# Interface variants of a nanobody against a TfoX N-terminal domain-containing protein

The starting design is a 120-residue nanobody that settles into no reliable position on its target, a TfoX N-terminal domain-containing protein from Comamonadaceae. All structures here are predicted, and all outcomes are computed from their interfaces rather than measured.

Target sequence: MSEASSQFVDFIVDRLSAIPRIARTRFFGGTGLSADATQFAMIMGSTVYFVVDKDTRPKYEELGSKCFAYDTKARRVQVRKYFEVPIEIIEDHEALAALARESVLVAQSLKKKPAGKRA

Starting nanobody: EVQLVESGGGLVQPGGSLTLSCAASGFTVSTNPMAWYRQAPGKKRELVAGVMGIRDIDYMDSVKGRFTISRDNAKNSVYLQMNSLRAEDTAVYYCAALFFPNDKGDEPYWGQGTLVTVSS

Predicted structure:
Amino acid sequence: MSEASSQFVDFIVDRLSAIPRIARTRFFGGTGLSADATQFAMIMGSTVYFVVDKDTRPKYEELGSKCFAYDTKARRVQVRKYFEVPIEIIEDHEALAALARESVLVAQSLKKKPAGKRA
Amino acid sequence: EVQLVESGGGLVQPGGSLTLSCAASGFTVSTNPMAWYRQAPGKKRELVAGVMGIRDIDYMDSVKGRFTISRDNAKNSVYLQMNSLRAEDTAVYYCAALFFPNDKGDEPYWGQGTLVTVSS
């Protein structure tokens, strides 16, 4: 399982060559991908998620993408800041690059006033 | 307002045990991903253990079998039971929460950290 995830992470990072110097970190059972110390993507199993905001989310919804979600005893929690990148986009080098650059910009914009970080 | 307060760190001999606690306020630990990270001097902050949802629990390889993450929903708290401690476990340990569902997508909330020193 972790070996297959590692191979998939390598594949995805190789396809994200438009984003320089991607850093990888463990993130809640998966791998976070960061540019300039800002996480712009996460990989959970074989699914790649990019960061969206209210302006970019509709484009993902039109593609049929769902947000990351998990079940709790009380309810299913939806993480609306992370949306699936469809396999069709992953296989389209230019489309993937465009969405990845957008995700980096969105993630950086959302980080302007971090609430939980204490220096 | 969201707050995470870690406690339970200290000096312990190799082979010893500690229980770290993270008291949360301003949100419910049972519905949010919670994790323990650690940072040793000169190293990157790294995931130690995490819990998400009903059954998604993850541990870094070097702590499997020695550390256990758990939640106490009644106390709105998360714990890290650390057994068979080794010198390489020396670090500042941080409780972390990833917030949903705001559209701003801010960084995880971090506690202030609790120091664990494993030394003879």

Numbering is sequential along each chain and follows no antibody scheme. Each round makes one swap in the binder and compares the result with the running best.

## The CDR2 loop

Round 1 tests p.Gly53Tyr in CDR2, where the uncertain pose leaves the glycine without assignable contacts. The variant is inferior by the score and is dropped. Its placement is also unresolved, so contacts cannot explain the decline.

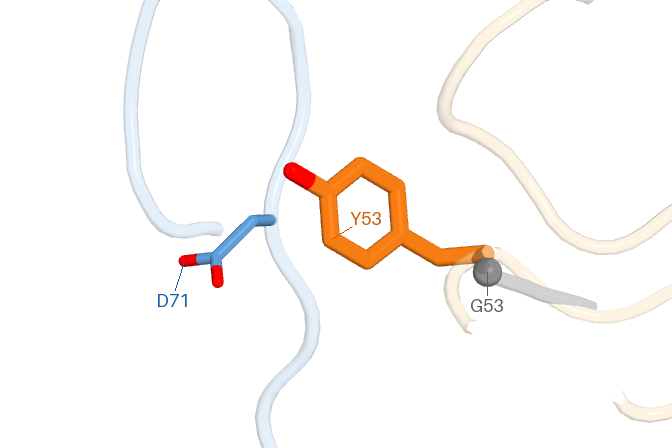
The p.Gly53Tyr swap near target Asp71, with the old binder laid onto the new pose, the old side chain in gray, the new one in orange and target residues in blue. The close-ups each come from a single predicted structure, whose polar contacts are dashed; the description keeps to bonds found in a majority of the models.

Round 2 makes p.Asp56Asn in the same loop, again with no dependable contacts for the old residue. Predicted affinity is higher, and this variant becomes the running best. Asn56 has no consistent partner on the target, so the benefit of removing the negative charge may be indirect, perhaps through loop conformation.

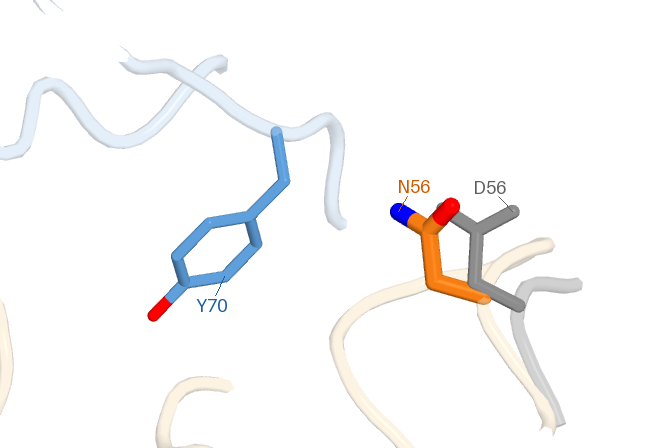
The p.Asp56Asn swap, shown with target Tyr70.

## CDR1 and the base of CDR3

Round 3 applies p.Thr31Glu to a CDR1 threonine whose backbone hydrogen-bonds to target Tyr70. Predicted affinity is essentially unchanged, and the threonine stays. Glu31 keeps that bond, rests against target Thr72 and forms a salt bridge with target Arg75. Binder Asp58, however, loses a hydrogen bond to the backbone of target Gly29, which may offset these additions.

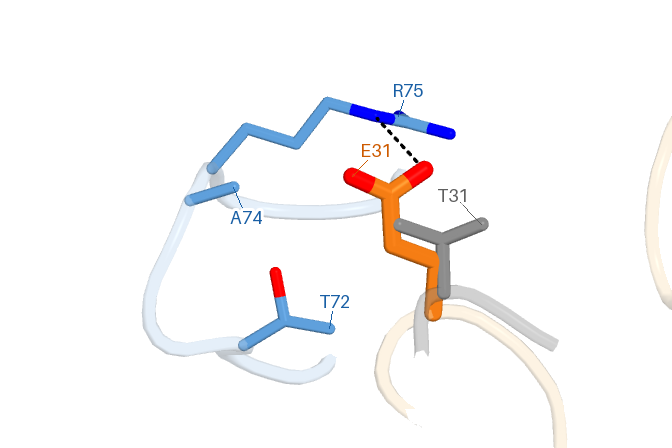
The p.Thr31Glu swap beside target Thr72, Ala74 and Arg75.

In round 4, p.Leu98Met replaces a CDR3 leucine lying against target Phe27 and Phe28. The two designs are comparable by the score, so leucine is retained. Met98 reaches only Phe27, and the pose shifts, separating binder Pro33 from target Tyr70 and binder Leu47 from target Arg26. Another hydrophobic side chain seems tolerable here, though the contacts do not show why those losses go unpenalized.

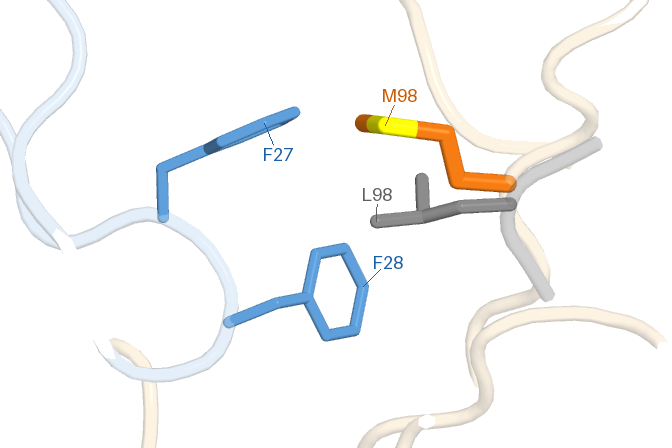
The p.Leu98Met swap with target Phe27 and Phe28.

Round 5 introduces p.Met34Phe in CDR1, where the methionine only grazes target Phe28. The swap is computed to be unfavorable and is discarded. The nanobody no longer has a dependable pose. This position usually points into the antibody core, where a rigid ring could disturb the support for the loop.

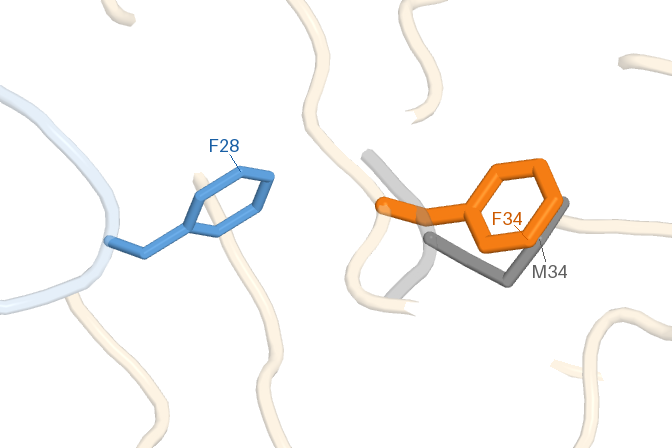
The p.Met34Phe swap near target Phe28.

Round 6 tests p.Ser30Asp at a CDR1 serine in marginal contact with target Thr72. Predicted affinity is far higher, and the swap joins Asn56 in the running best. Asp30 hydrogen-bonds to target Thr72 and to the backbone of Lys73 and Ala74, while fitting against Thr72 and Lys73. A short carboxylate probably suits the backbone amides of this positively charged loop.

CDR3 also gains hydrogen bonds, from the backbones of binder Lys104 and Gly105 to target Lys81 and Leu110 respectively, and from binder Asp106 to target Tyr82. These gains appear to outweigh the loss of binder Ile54 packing with target Lys73 and of the bond between binder Asp58 and target Gly29.

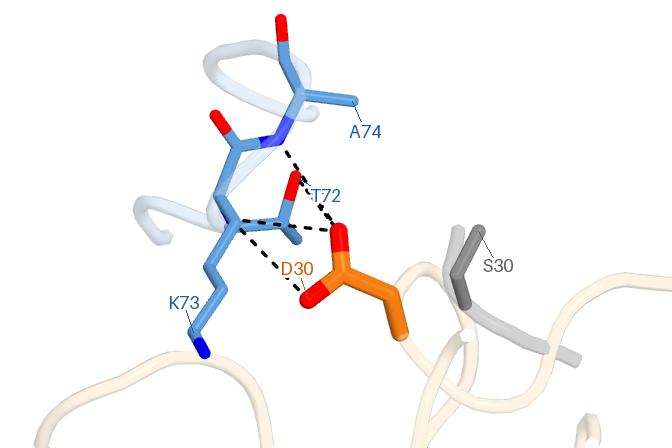
The p.Ser30Asp swap beside target Thr72, Lys73 and Ala74.

## The CDR2 and CDR3 contact surfaces

Round 7 makes p.Asp58Phe in CDR2, where the aspartate forms a salt bridge with target Arg26 and sits against target Gly29. The variant is far inferior by the score and is set aside. Phe58 lies against target Phe28 and Gly29, and binder Ile54 regains target Lys73, but the salt bridge and the backbone bonds of binder Lys104 and Gly105 disappear. Nonpolar contact seems a poor substitute for the charge pair.

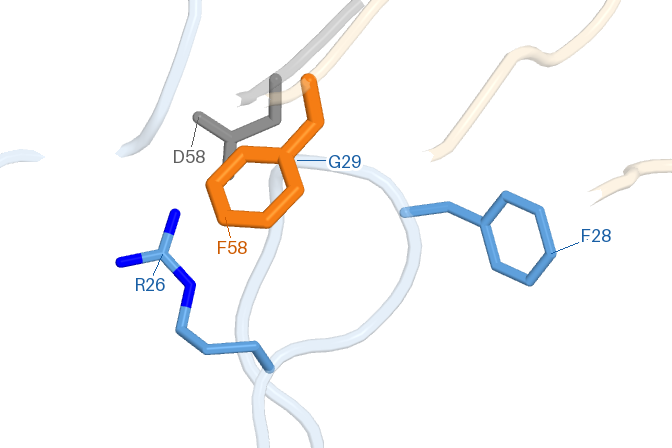
The p.Asp58Phe swap with target Arg26, Phe28 and Gly29.

In round 8, p.Pro101Arg alters a CDR3 proline whose backbone hydrogen-bonds to target Lys81. The swap is computed to be neutral and is not adopted. Arg101 merely brushes target Lys81 and Arg118. Compensation may come from binder Asn102, which now bonds to the Lys81 backbone, and binder Thr31, which meets target Thr72.

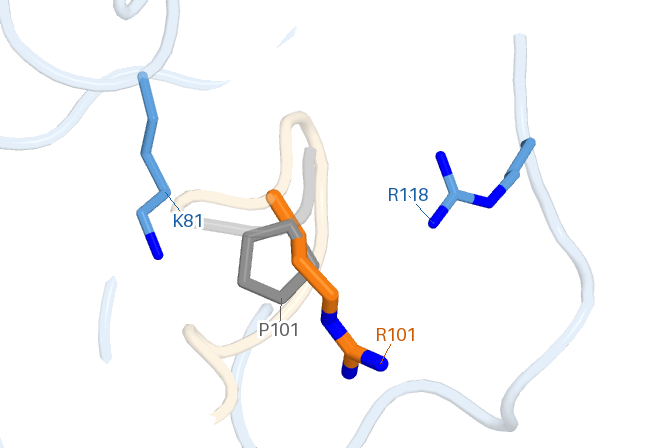
The p.Pro101Arg swap near target Lys81 and Arg118.

Round 9 tries p.Gly53Ile at the CDR2 glycine, which now lightly contacts target Tyr70, Asp71 and Thr72. The swap is expected to reduce affinity sharply, and glycine stays. No reliable pose remains, suggesting that a branched side chain does not fit so close to the target.

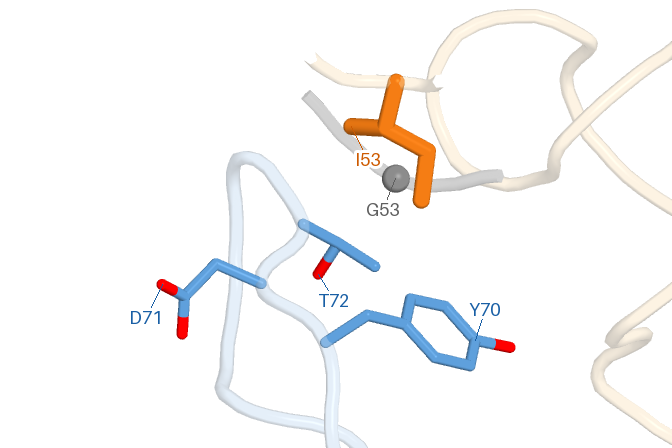
The p.Gly53Ile swap beside target Tyr70, Asp71 and Thr72.

Round 10 places a smaller group, through p.Gly53Ala, where the glycine skims those same residues. Predicted affinity is much lower, and the variant is dropped. Even a methyl group leaves the placement uncertain. The site may have no spare room, or the loop may need backbone angles that only glycine adopts easily.

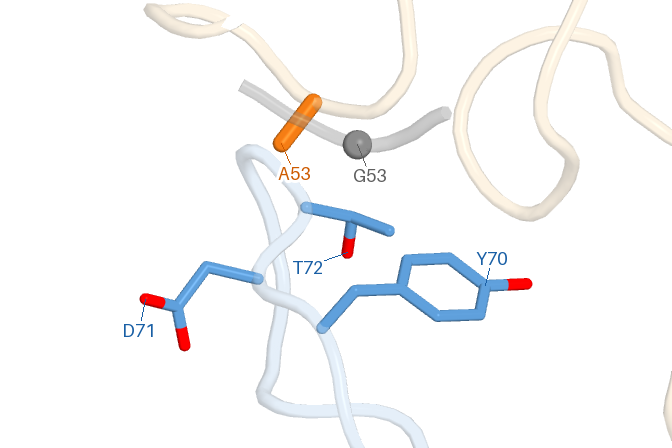
The p.Gly53Ala swap with target Tyr70, Asp71 and Thr72.

Round 11 applies p.Asp106Thr in CDR3, where the aspartate forms a salt bridge with target Lys81 and both hydrogen-bonds to and rests on target Tyr82. The swap is computed to be unfavorable and is not kept. Thr106 bonds to the backbone of target Gln39 and lies against Gln39, Val51 and Tyr82, but cannot pair with the lysine's charge, a likely cost. Binder Asp30 also loses its bond to target Thr72 and its packing with Lys73, and binder Ala35 parts from target Phe28.

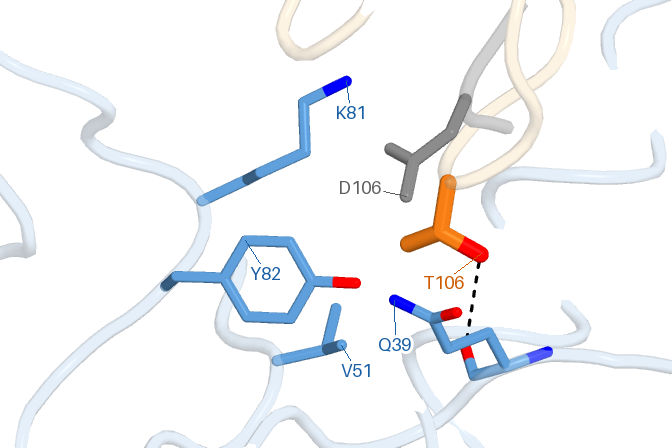
The p.Asp106Thr swap among target Gln39, Val51, Lys81 and Tyr82.

In round 12, p.Asp106Arg reverses the charge of that same partner of target Lys81 and Tyr82. The result is inferior by the score, so aspartate remains. Arg106 scarcely reaches Lys81, and the backbone bonds of binder Lys104 and Gly105 are lost, although binder Thr31 gains contact with target Thr72. Both replacements point to a preference for negative charge here.

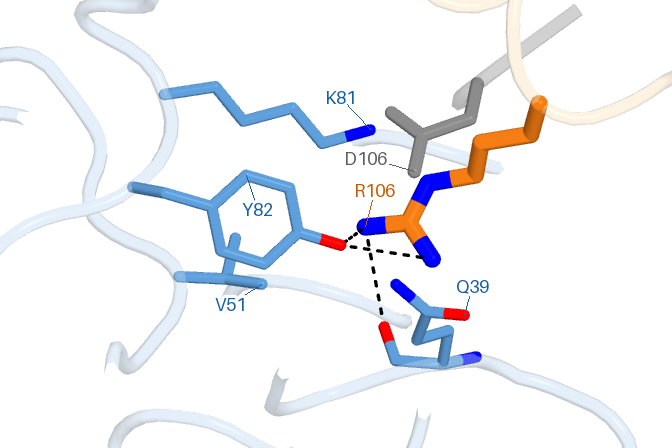
The p.Asp106Arg swap with target Gln39, Val51, Lys81 and Tyr82.

Round 13 tests p.Asp58Ser at the CDR2 aspartate that pairs with target Arg26 and abuts Gly29. Predicted affinity is lower, and the running best stands. Ser58 keeps only a faint contact with Gly29, and the bonds from binder Asp30 to target Thr72 and binder Gly105 to target Leu110 break. New packing by binder Thr31, Ile54 and Phe100 apparently cannot make up for these losses and the missing salt bridge.

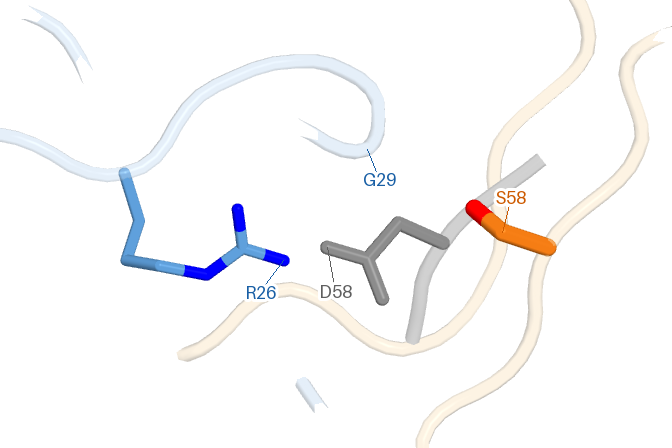
The p.Asp58Ser swap near target Arg26 and Gly29.

Round 14 repeats p.Gly53Tyr, now in a binder carrying Asp30 and Asn56, whose glycine grazes target Tyr70, Asp71 and Thr72. The swap is computed to be strongly unfavorable and is discarded. As with isoleucine and alanine, the pose becomes unreliable, consistent with a need for glycine's size or flexibility.

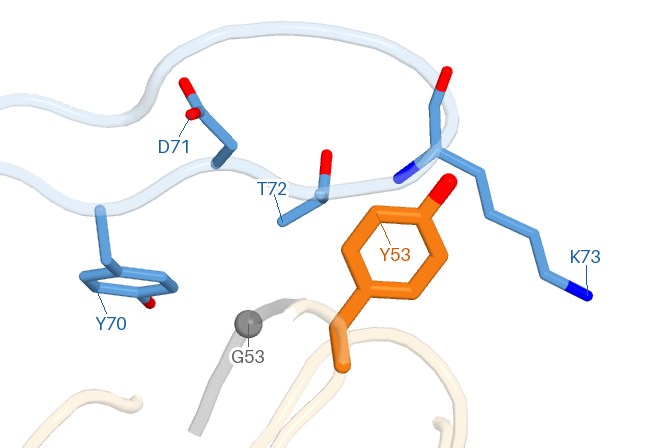
The p.Gly53Tyr swap beside target Tyr70, Asp71, Thr72 and Lys73.

Round 15 makes p.Asp58His, again replacing the aspartate that contacts target Arg26 and Gly29. It is expected to reduce affinity and is not carried forward. His58 hydrogen-bonds to target Glu3 and Arg26 and stays against Gly29, while binder Lys104 and Gly105 lose their backbone bonds. Taken with phenylalanine and serine, this suggests that Arg26 is best met by a negative charge.

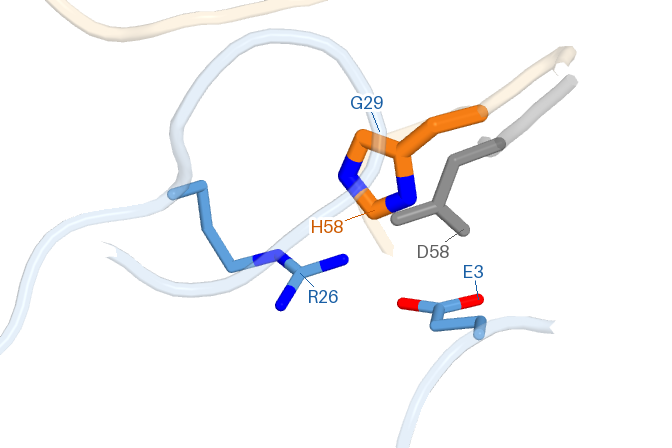
The p.Asp58His swap with target Glu3, Arg26 and Gly29.

In round 16, p.Arg55Asp changes a CDR2 arginine that has no persistent contact with the target. The variant is inferior by the score, and arginine is retained. Asp55 likewise finds no partner, while binder Leu98 loses its packing against target Phe27. The effect is presumably indirect, since local contacts do not account for it.

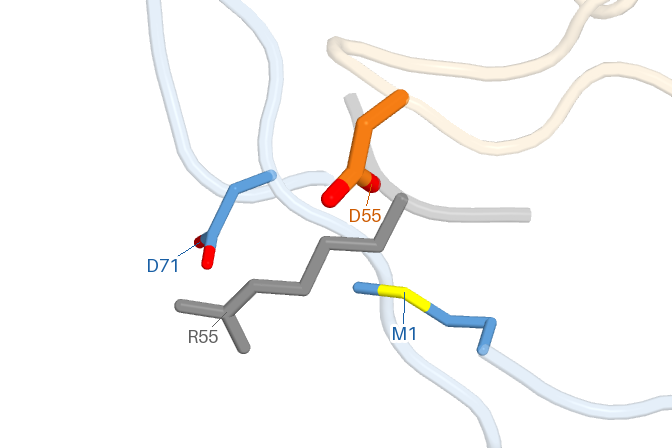
The p.Arg55Asp swap, shown with target Met1 and Asp71.

## The middle of CDR3 and CDR1

Round 17 introduces p.Pro101Ser at the CDR3 proline bonded through its backbone to target Lys81. Predicted affinity stays level, and proline is kept. Ser101 only skims Lys81, but binder Asn102 bonds to that lysine's backbone and binder Asp106 settles against it. As in the arginine variant, nearby residues seem to compensate.

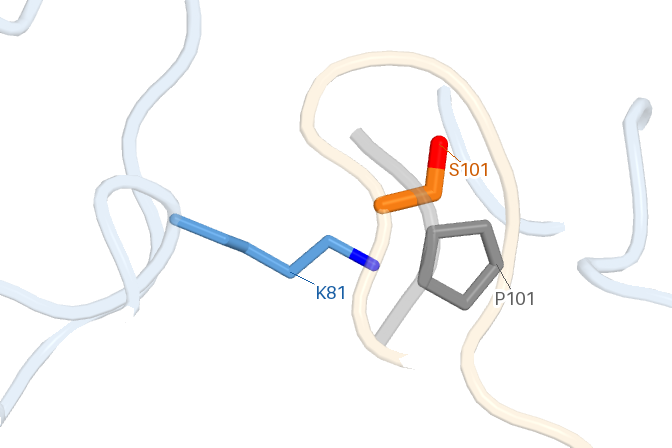
The p.Pro101Ser swap beside target Lys81.

Round 18 tests p.Asn102Pro at the adjacent asparagine, which lightly touches target Leu110. The variant is superior by the score and becomes the running best. Pro102 makes only glancing contacts with target Lys81, Leu110 and Arg118, which hardly explain the gain. Proline restricts the backbone and may steady CDR3 in a shape that suits the target.

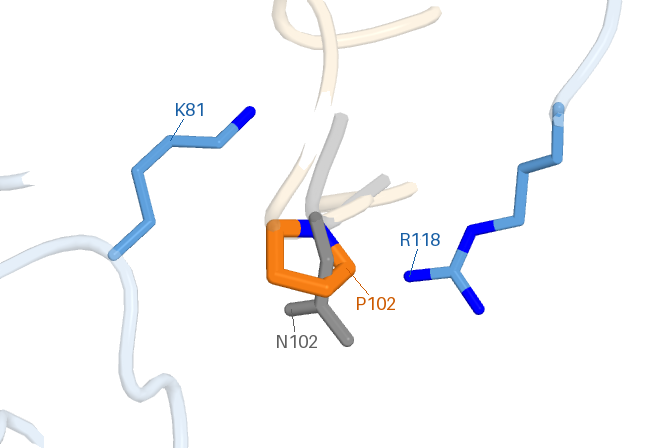
The p.Asn102Pro swap near target Lys81 and Arg118.

Round 19 applies p.Asn32His to a CDR1 asparagine in slight contact with target Tyr70. Predicted affinity is lower, so asparagine stays. His32 touches Tyr70 just as lightly, but binder Asp30 loses its hydrogen bonds to target Thr72 and the Lys73 backbone, along with its packing against Lys73. The bulkier ring may push CDR1 out of alignment.

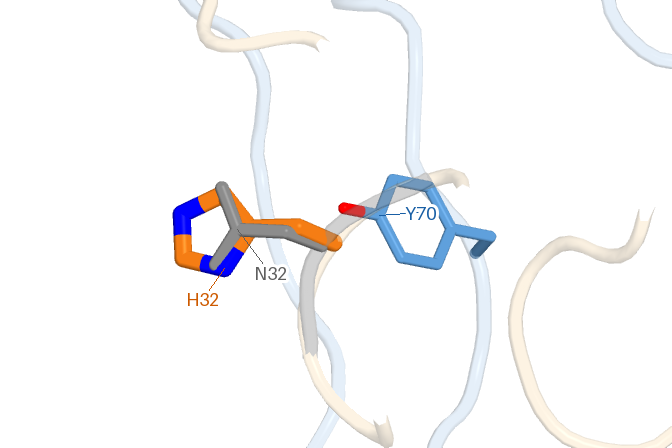
The p.Asn32His swap beside target Tyr70.

## The interface as a whole

The best design in the series carries p.Ser30Asp + p.Asp56Asn + p.Asn102Pro. It is far superior to the start by the score, and its interface is predicted with confidence.

Final nanobody: EVQLVESGGGLVQPGGSLTLSCAASGFTVDTNPMAWYRQAPGKKRELVAGVMGIRNIDYMDSVKGRFTISRDNAKNSVYLQMNSLRAEDTAVYYCAALFFPPDKGDEPYWGQGTLVTVSS

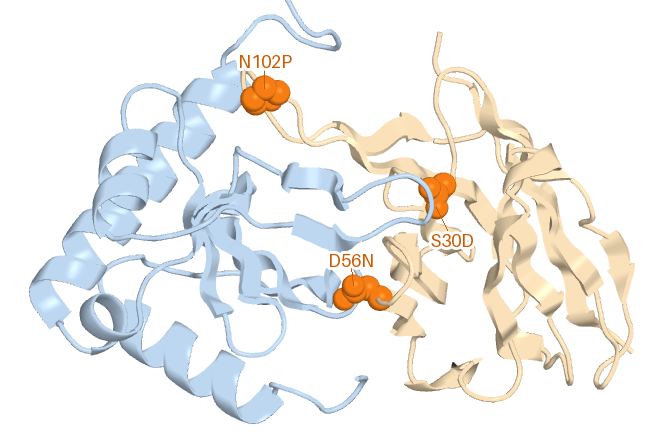
The whole final complex, with the target in pale blue, the binder in pale orange and the side chains that differ from the start as orange spheres.

The predictions favor a binder that combines hydrophobic packing with well-placed acidic side chains. Binder Pro33, Ala35, Met52, Leu98 and Phe100 cover a largely aromatic target surface formed by Phe27, Phe28, Phe68, Tyr70, Val79 and Tyr82. Of these binder positions only 98 is varied, and methionine there is comparable to leucine. Aspartate is favored at binder position 30 for the target loop from Thr72 to Ala74, at 58 for target Arg26, and at 106 for target Lys81 and Tyr82. Negative charge is not a general benefit: it adds nothing at binder position 31, is inferior to arginine at 55 and is inferior to asparagine at 56.

Loop shape also appears to matter, since binder Thr31, Ile54, Pro101, Lys104 and Gly105 all hydrogen-bond to the target through their backbones. In the binder, the predictions favor glycine at 53 and proline at 102, while 101 tolerates arginine or serine when tested beside Asn102. They argue against adding a side chain at 53, placing histidine at 32 or phenylalanine at 34, and giving up the salt bridges at 58 and 106, even in exchange for new packing or hydrogen bonds.